# Mutating an antibody Fv against a Vagococcus ComN-like regulator

The starting design is an antibody Fv that sits against a mostly helical patch of the ComN-like post-transcriptional regulator from Vagococcus. All structures and binding effects here are computed, and none is measured.

Target: MSKKISMTTNWLLKGTIKEQVKSLLKSGYTEVTEKDMLDYLVNFRWKRKQPETIQKMKEDIKKITANDYFDYQQLKAVTKVGFDDLDHLL

Starting design: VH: EVTLKESGPALVKPTQTLTLTCTFSGFSFDTDDINVGWIRQPPGKALEWLANINSDDQKDYNPSLKNRLTISKDTSKNQVVLTMTNMDPVDTATYYCARTYRVIIDVWGQGTMVTVSS VL: DIQMTQSPSSLSASVGDRVTITCLASEDLDGYLAWYQQKPGKAPKLLIYAADKLESGVPSRFSGSGSGTDYTLTISSLQPEDFATYYCQQIAQVPWTFGGGTKVEIK

Computed backbone of the complex, before any changes:
Amino acid sequence: MSKKISMTTNWLLKGTIKEQVKSLLKSGYTEVTEKDMLDYLVNFRWKRKQPETIQKMKEDIKKITANDYFDYQQLKAVTKVGFDDLDHLL
Amino acid sequence: EVTLKESGPALVKPTQTLTLTCTFSGFSFDTDDINVGWIRQPPGKALEWLANINSDDQKDYNPSLKNRLTISKDTSKNQVVLTMTNMDPVDTATYYCARTYRVIIDVWGQGTMVTVSS
Amino acid sequence: DIQMTQSPSSLSASVGDRVTITCLASEDLDGYLAWYQQKPGKAPKLLIYAADKLESGVPSRFSGSGSGTDYTLTISSLQPEDFATYYCQQIAQVPWTFGGGTKVEIK
């Protein structure tokens, strides 16, 4: 139970995550998977504050831009530290 | 044919620990879209969801009962086990094992009645 | 937790009647709602999933509708074998929660 979301929530978000990954790939970002997106959501984007409902979670996922994900990857590479430490830089 | 069968004691004394076993057949418990779990129903009352487990040993618990519940599996025996501590007469209910497919409870066991009484 | 308010708690109707049962959720379910039928002494049986999708083997007189927080189960022409208690369940959020039930009695 170290993850912030339940099995139910994870399953319910699969379709939305899949479509958002597809959208990022179409915009030219070539190396993102559904697992990568889930890890980003749980360990970074929602680490401090998780949307309260499944609908709000889906809406937030749809707002993720290629720049949002790119900035996350650049920050992660520069710090060379775990996801927990990225909060201190943002 | 998918079947689930609950087994365990019909009578438990207050403060004792209840252990229920669900033995299932007719499906593979090896994919991430299948869960097995437990729901209870006090006599004449509404259903209450307790817990689920999947093949990767991930678990969801009802938060109101989290400190009292443990769910586990033994895949070699096609079994899922629920343990509930500190039983009280208000826990008297029929306990159902159920299969969940993609978060939908699609198959239920017949249920087993557990009475908590001195 | 999402509270599910089901109404009516009981009803009596004649064979052939159209019966409507409602379920109100305290939060938006995004269609993640199921309906069950339970006959006395038996386990519940799935009727409707995803608010409006009929489970295999369930008679077409059963249908589901609704969105957001408001959901409805309809029996278009009540049959004697439909004597049962009906429950809604939300699956949008842990803990999964059930409505209080609607007991349907045939006149």

Numbering runs sequentially along each chain. Heavy-chain loops pack around target Met7 and Trp11, and heavy-chain Asp32 pairs with target Lys14. Light-chain loops meet target Ser6, Thr8, Leu12, Ile54 and Lys58. Each mutant builds on the running best, initially this design.

## Threonine in place of heavy-chain Asn35, serine in place of heavy-chain Asp60

Asn35 grazes target Met7, while Asp60 lies against target Ser6 and Met7, hydrogen-bonding to the latter's backbone. The mutant scores far below the start. Its pose is uncertain, but serine may be too short for that bond.

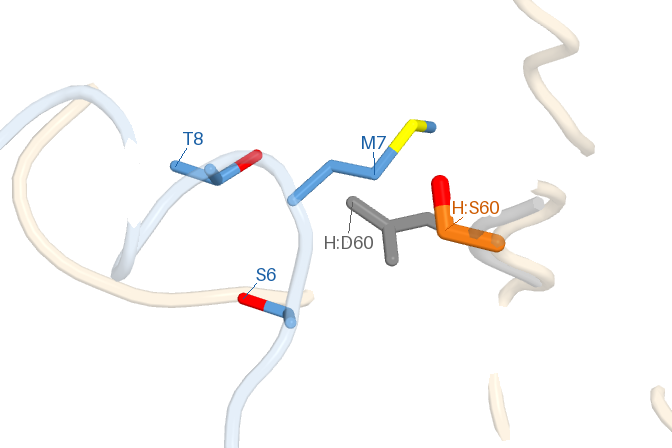
Serine in place of heavy-chain Asp60, overlaid on the earlier pose (old side chain gray, new orange), with target Ser6, Met7 and Thr8 in blue. Dashes in these pictures mark polar contacts in a single prediction; the description keeps to bonds found in a majority of the models.

## Threonine in place of light-chain Asp30, methionine in place of light-chain Tyr32

Asp30 forms a salt bridge with target Lys58; Tyr32 hydrogen-bonds to that lysine and covers target Leu12 and Ile54. The pair is predicted to weaken binding. No reliable pose emerges, and losing both charge and hydroxyl plausibly leaves the lysine unpartnered.

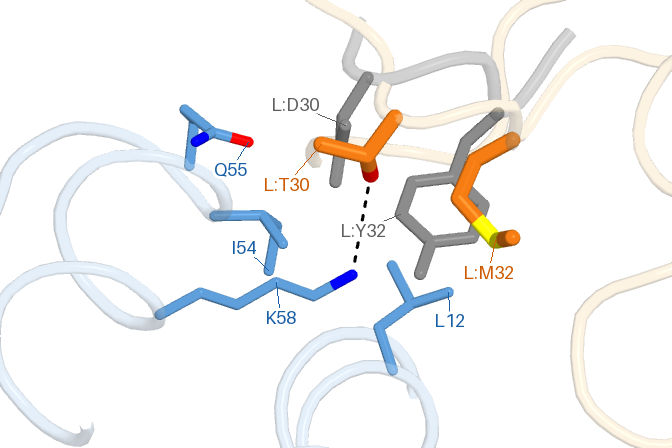
Light-chain Thr30 and Met32 near target Leu12, Ile54 and Lys58.

## Leucine in place of heavy-chain Arg102, alanine in place of light-chain Asp30, valine in place of light-chain Ala92

Arg102 rests on target Trp11, Asp30 pairs with target Lys58, and Ala92 skims target Leu12 and Ile54. This mutant is far inferior by the score. Its contacts are unresolved, though the lost salt bridge may contribute.

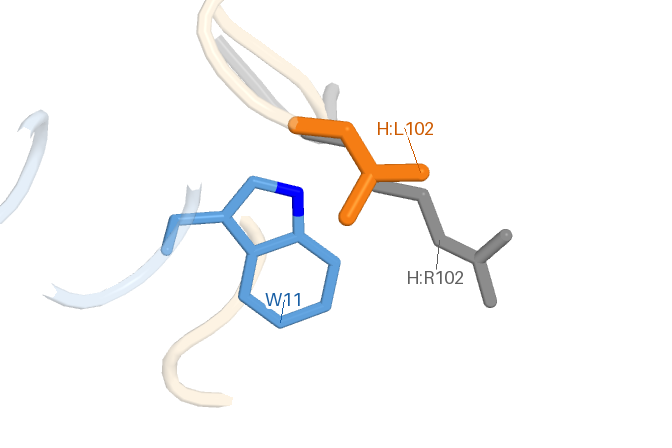
Heavy-chain Leu102 overlaid on the earlier pose, beside target Trp11.

## Threonine in place of heavy-chain Asp60, serine in place of light-chain Asp28

Asp60 holds the backbone of target Met7, whereas Asp28 only brushes target Gln55. The result scores far below the running best. The geometry is unclear, but neutral, branched threonine probably substitutes poorly for the carboxylate.

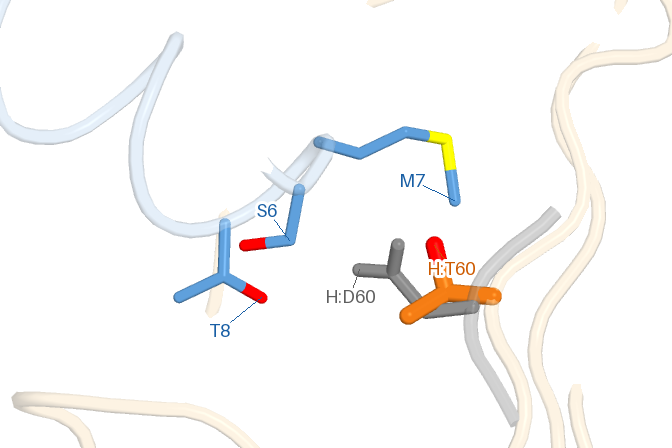
Heavy-chain Thr60 overlaid on the earlier pose, near target Ser6, Met7 and Thr8.

## Alanine in place of heavy-chain Gln58, phenylalanine in place of light-chain Leu29, proline in place of light-chain Val94

Gln58 contacts target Met7, Leu29 grazes target Ile54, and Val94 meets target Ser6. Predicted binding weakens. With no dependable structure, lost packing and a proline-distorted loop are both possible causes.

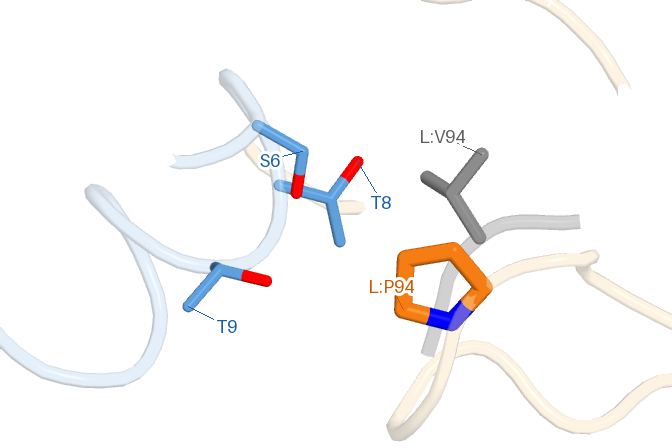
Light-chain Pro94 near target Ser6, Thr8 and Thr9.

## Valine in place of heavy-chain Thr100, lysine in place of light-chain Gln93

Thr100 has no consistent target contact, and Gln93 hardly reaches target Glu52. The mutant is superior by the score, so both mutations carry forward. Lys93 hydrogen-bonds to the backbone of target Glu52, while Val100 still lacks a steady contact. Lysine's reach may help, although neither mutation is tested alone.

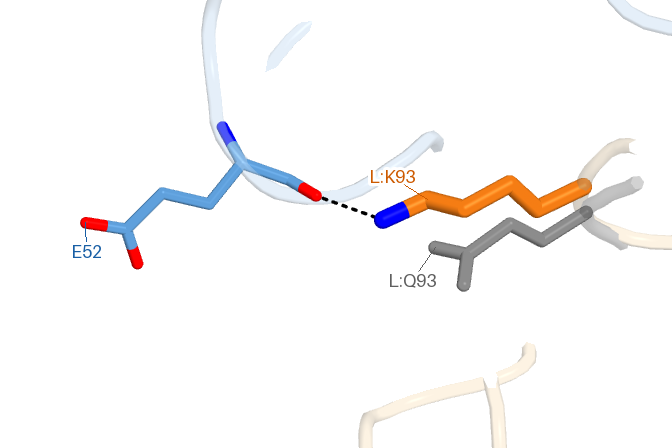
Light-chain Lys93 beside target Glu52.

## Glutamate in place of heavy-chain Gln58, tyrosine in place of heavy-chain Val103

Gln58 touches target Met7, and Val103 now lies against target Thr8 and Leu12. This pair scores above the running best and is kept. Glu58 retains the methionine contact, and Tyr103 spans target Met7, Thr8 and Trp11. The ring may bury more of this largely nonpolar patch, though glutamate could also contribute.

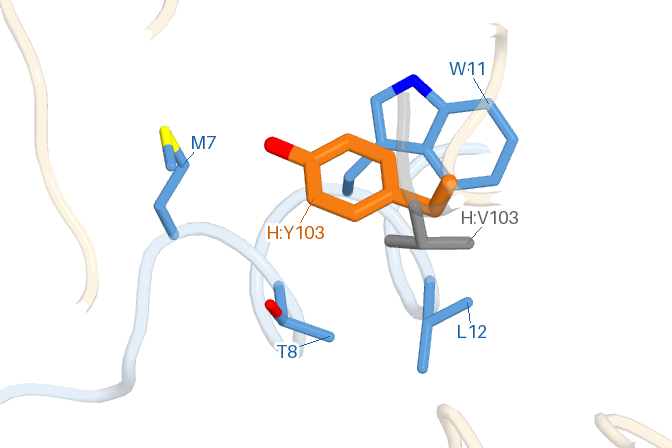
Heavy-chain Tyr103 with target Met7, Thr8, Trp11 and Leu12.

## Tryptophan in place of heavy-chain Tyr103, asparagine in place of light-chain Trp96

Tyr103 covers target Met7, Thr8 and Trp11; Trp96 packs against that threonine and hydrogen-bonds to it. The mutations are predicted to weaken binding greatly. Placement is doubtful, but asparagine probably cannot fill the space the indole leaves.

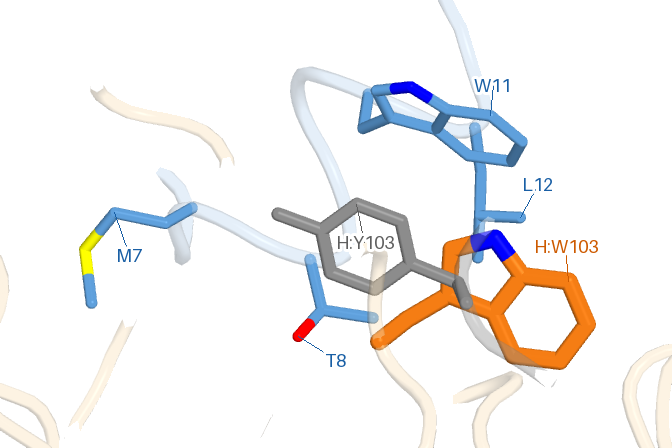
Heavy-chain Trp103 near target Met7, Thr8 and Trp11.

## Aspartate in place of light-chain Tyr32, glycine in place of light-chain Ala92

Tyr32 contacts target Leu12, Ile54 and Lys58, with Ala92 skimming the first two. By the score, the mutant is much inferior. It has no trustworthy pose; a short, charged side chain likely suits those hydrophobic neighbours poorly.

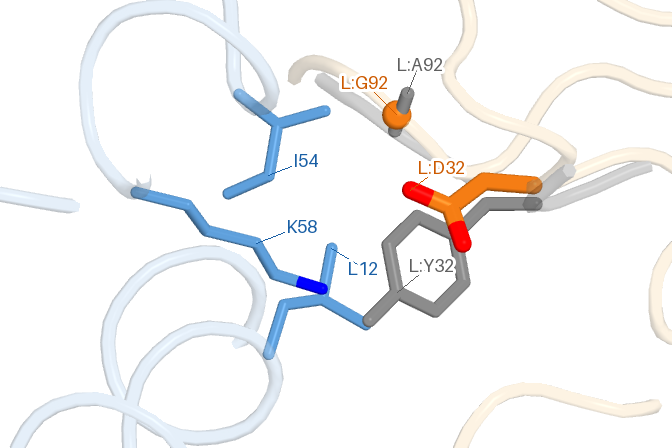
Light-chain Asp32 and Gly92 overlaid on the earlier pose, with target Leu12, Ile54 and Lys58.

## Tyrosine in place of light-chain Asp28, tryptophan in place of light-chain Tyr32

Asp28 lightly touches target Thr53, Ile54 and Gln55, and Tyr32 hydrogen-bonds to target Lys58. This combination scores far below the running best. The new contacts are unknown, but crowding or the missing hydroxyl at position 32 could be responsible.

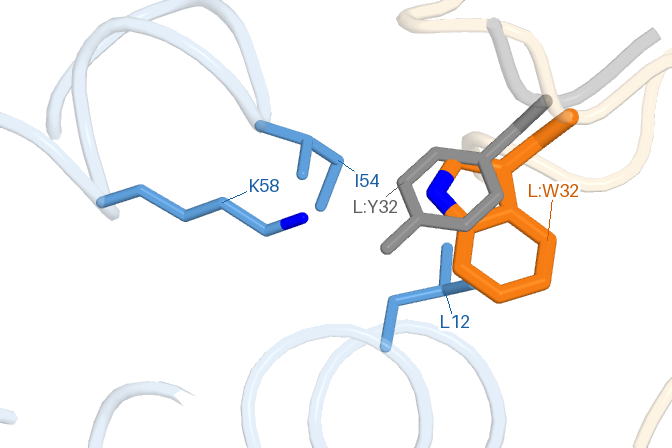
Light-chain Trp32 with target Leu12, Ile54 and Lys58.

## Aspartate in place of heavy-chain Asn54, glutamine in place of heavy-chain Glu58, valine in place of heavy-chain Tyr103

Each old residue touches target Met7, and Tyr103 also covers target Thr8 and Trp11. Predicted binding weakens sharply, with no settled pose. Undoing the earlier favorable pair probably costs something, as may adding charge at position 54.

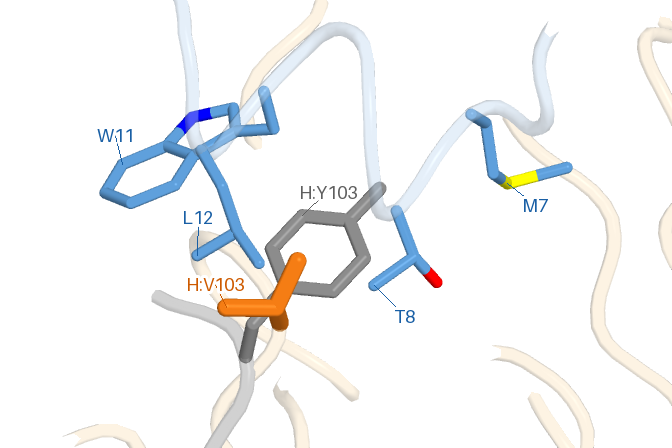
Heavy-chain Val103 near target Met7, Thr8 and Trp11.

## Phenylalanine in place of heavy-chain Tyr103, tyrosine in place of light-chain Leu29

Tyr103 spans target Met7, Thr8 and Trp11, while Leu29 just reaches target Ile54. The mutant is far inferior by the score. It cannot be placed reliably, and the earlier contacts do not explain so large a drop.

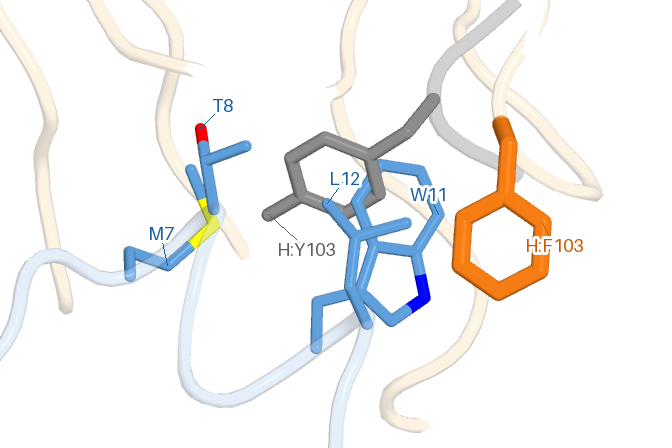
Heavy-chain Phe103 beside target Met7, Thr8 and Trp11.

## Lysine in place of heavy-chain Asn35, valine in place of heavy-chain Tyr103, proline in place of light-chain Trp96

Asn35 brushes target Met7, Tyr103 covers target Met7, Thr8 and Trp11, and Trp96 bonds to target Thr8. Together the mutations score far below the running best. The structure is uncertain, but removing both aromatics and putting charge beside methionine probably disfavors packing.

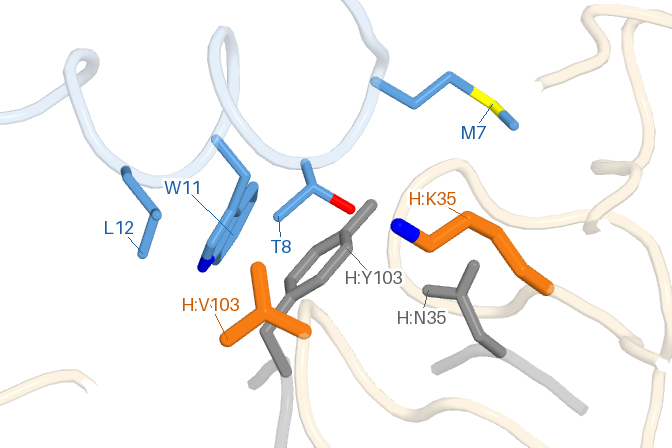
Heavy-chain Lys35 and Val103 with target Met7, Thr8 and Trp11.

## Leucine in place of heavy-chain Asn54, tyrosine in place of light-chain Asp30

Asn54 lies against target Met7; Asp30 touches target Gln55 and pairs with target Lys58. Binding is predicted to weaken greatly. No clear pose results, and the lost salt bridge is again a suspect.

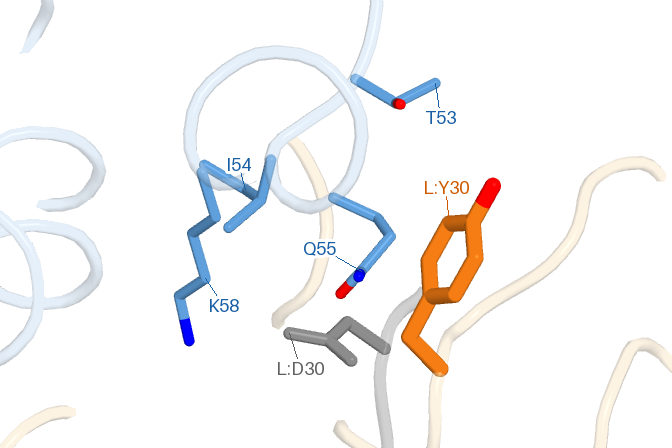
Light-chain Tyr30 near target Ile54, Gln55 and Lys58.

## Tryptophan in place of heavy-chain Asn35, valine in place of heavy-chain Tyr103, serine in place of light-chain Ile91

Asn35 brushes target Met7, Tyr103 covers target Met7, Thr8 and Trp11, and Ile91 grazes target Thr8 and Leu12. The mutant scores far above the running best, and all three mutations carry forward.

Trp35 takes over the patch that tyrosine covered, Val103 packs against target Trp11 and Leu12, and Ser91 remains marginal. The large indole and compact valine plausibly cover this nonpolar helix face more fully together. That could explain why restoring valine fares differently here, although no mutation is isolated.

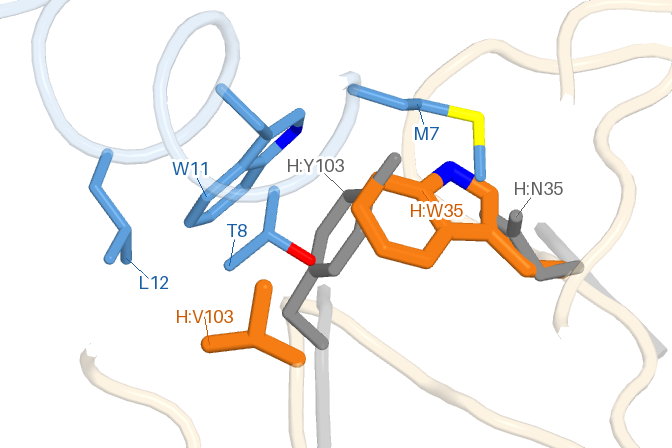
Heavy-chain Trp35 and Val103 with target Met7, Thr8, Trp11 and Leu12.

## Glutamine in place of heavy-chain Glu58, methionine in place of heavy-chain Arg102, tyrosine in place of light-chain Leu29

Glu58 meets target Met7, Arg102 rests on target Trp11, and Leu29 skims target Ile54. This mutant is much inferior by the score, and its pose is unresolved. Methionine may forfeit arginine's attraction to the indole, or tyrosine may crowd its own loop.

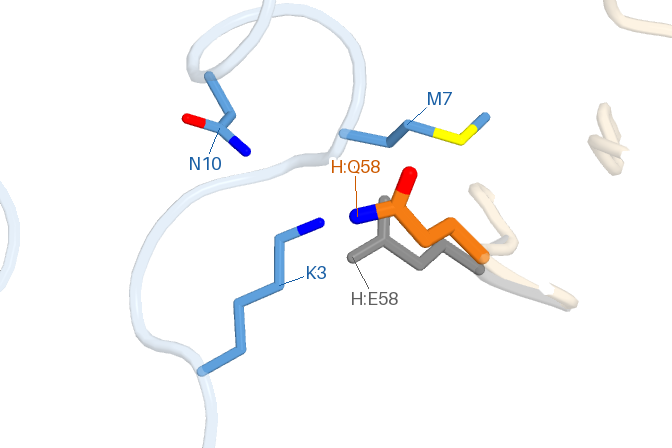
Heavy-chain Gln58 overlaid on the earlier pose, with target Lys3, Met7 and Asn10.

## Tyrosine in place of heavy-chain Trp35, asparagine in place of heavy-chain Asp60

Trp35 covers target Met7, Thr8 and Trp11. Asp60 hydrogen-bonds to the backbone of target Met7 and Thr8, and to the threonine's side chain. The pair scores far below the running best. No firm pose emerges, but tyrosine offers less surface, and an amide probably accepts those bonds less well than a carboxylate.

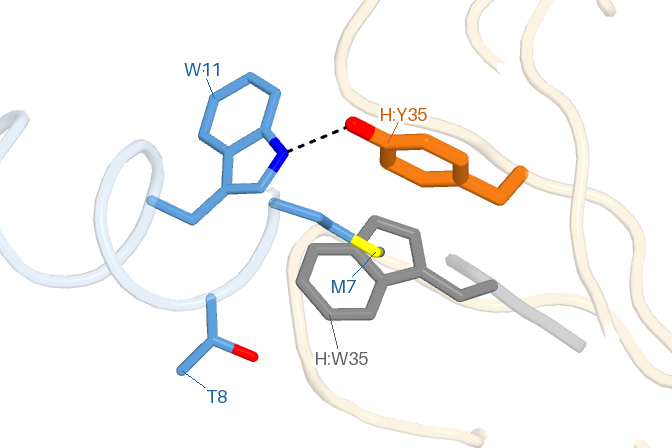
Heavy-chain Tyr35 near target Met7, Thr8 and Trp11.

## The final design and what the target wants

The overall best: VH: EVTLKESGPALVKPTQTLTLTCTFSGFSFDTDDIWVGWIRQPPGKALEWLANINSDDEKDYNPSLKNRLTISKDTSKNQVVLTMTNMDPVDTATYYCARVYRVIIDVWGQGTMVTVSS VL: DIQMTQSPSSLSASVGDRVTITCLASEDLDGYLAWYQQKPGKAPKLLIYAADKLESGVPSRFSGSGSGTDYTLTISSLQPEDFATYYCQQSAKVPWTFGGGTKVEIK

It carries heavy-chain Trp35, Glu58 and Val100 with light-chain Ser91 and Lys93. It scores far above the start, and its interface is confidently predicted.

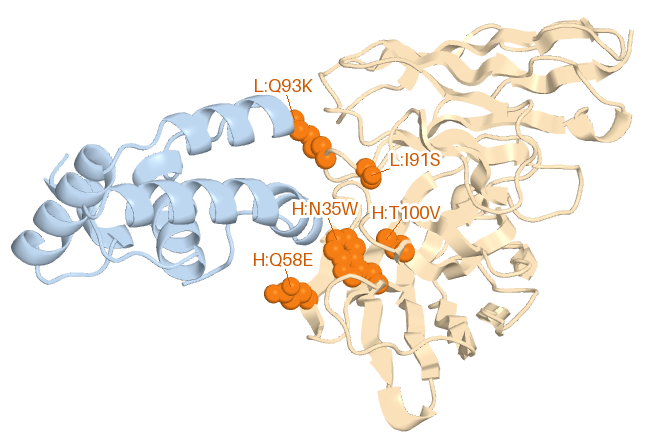
The final complex, with the target pale blue, the binder pale orange and side chains differing from the start as orange spheres.

The predictions favor aromatic cover over target Met7, Thr8 and Trp11, best supplied here by heavy-chain Trp35 alongside compact Val103 and Arg102. They also favor a carboxylate at heavy-chain position 60 to meet the backbone where that helix begins, with light-chain Trp96 bonding to target Thr8.

Across the site, the preferred light-chain residues are acidic Asp30 against target Lys58, Tyr32 for both packing and hydrogen bonding, and long Lys93 reaching the backbone of target Glu52.

The predictions argue against removing these polar anchors, stripping the aromatic cover, or putting aromatics at light-chain position 29. Since every mutant combines mutations, these preferences for individual positions remain inferences.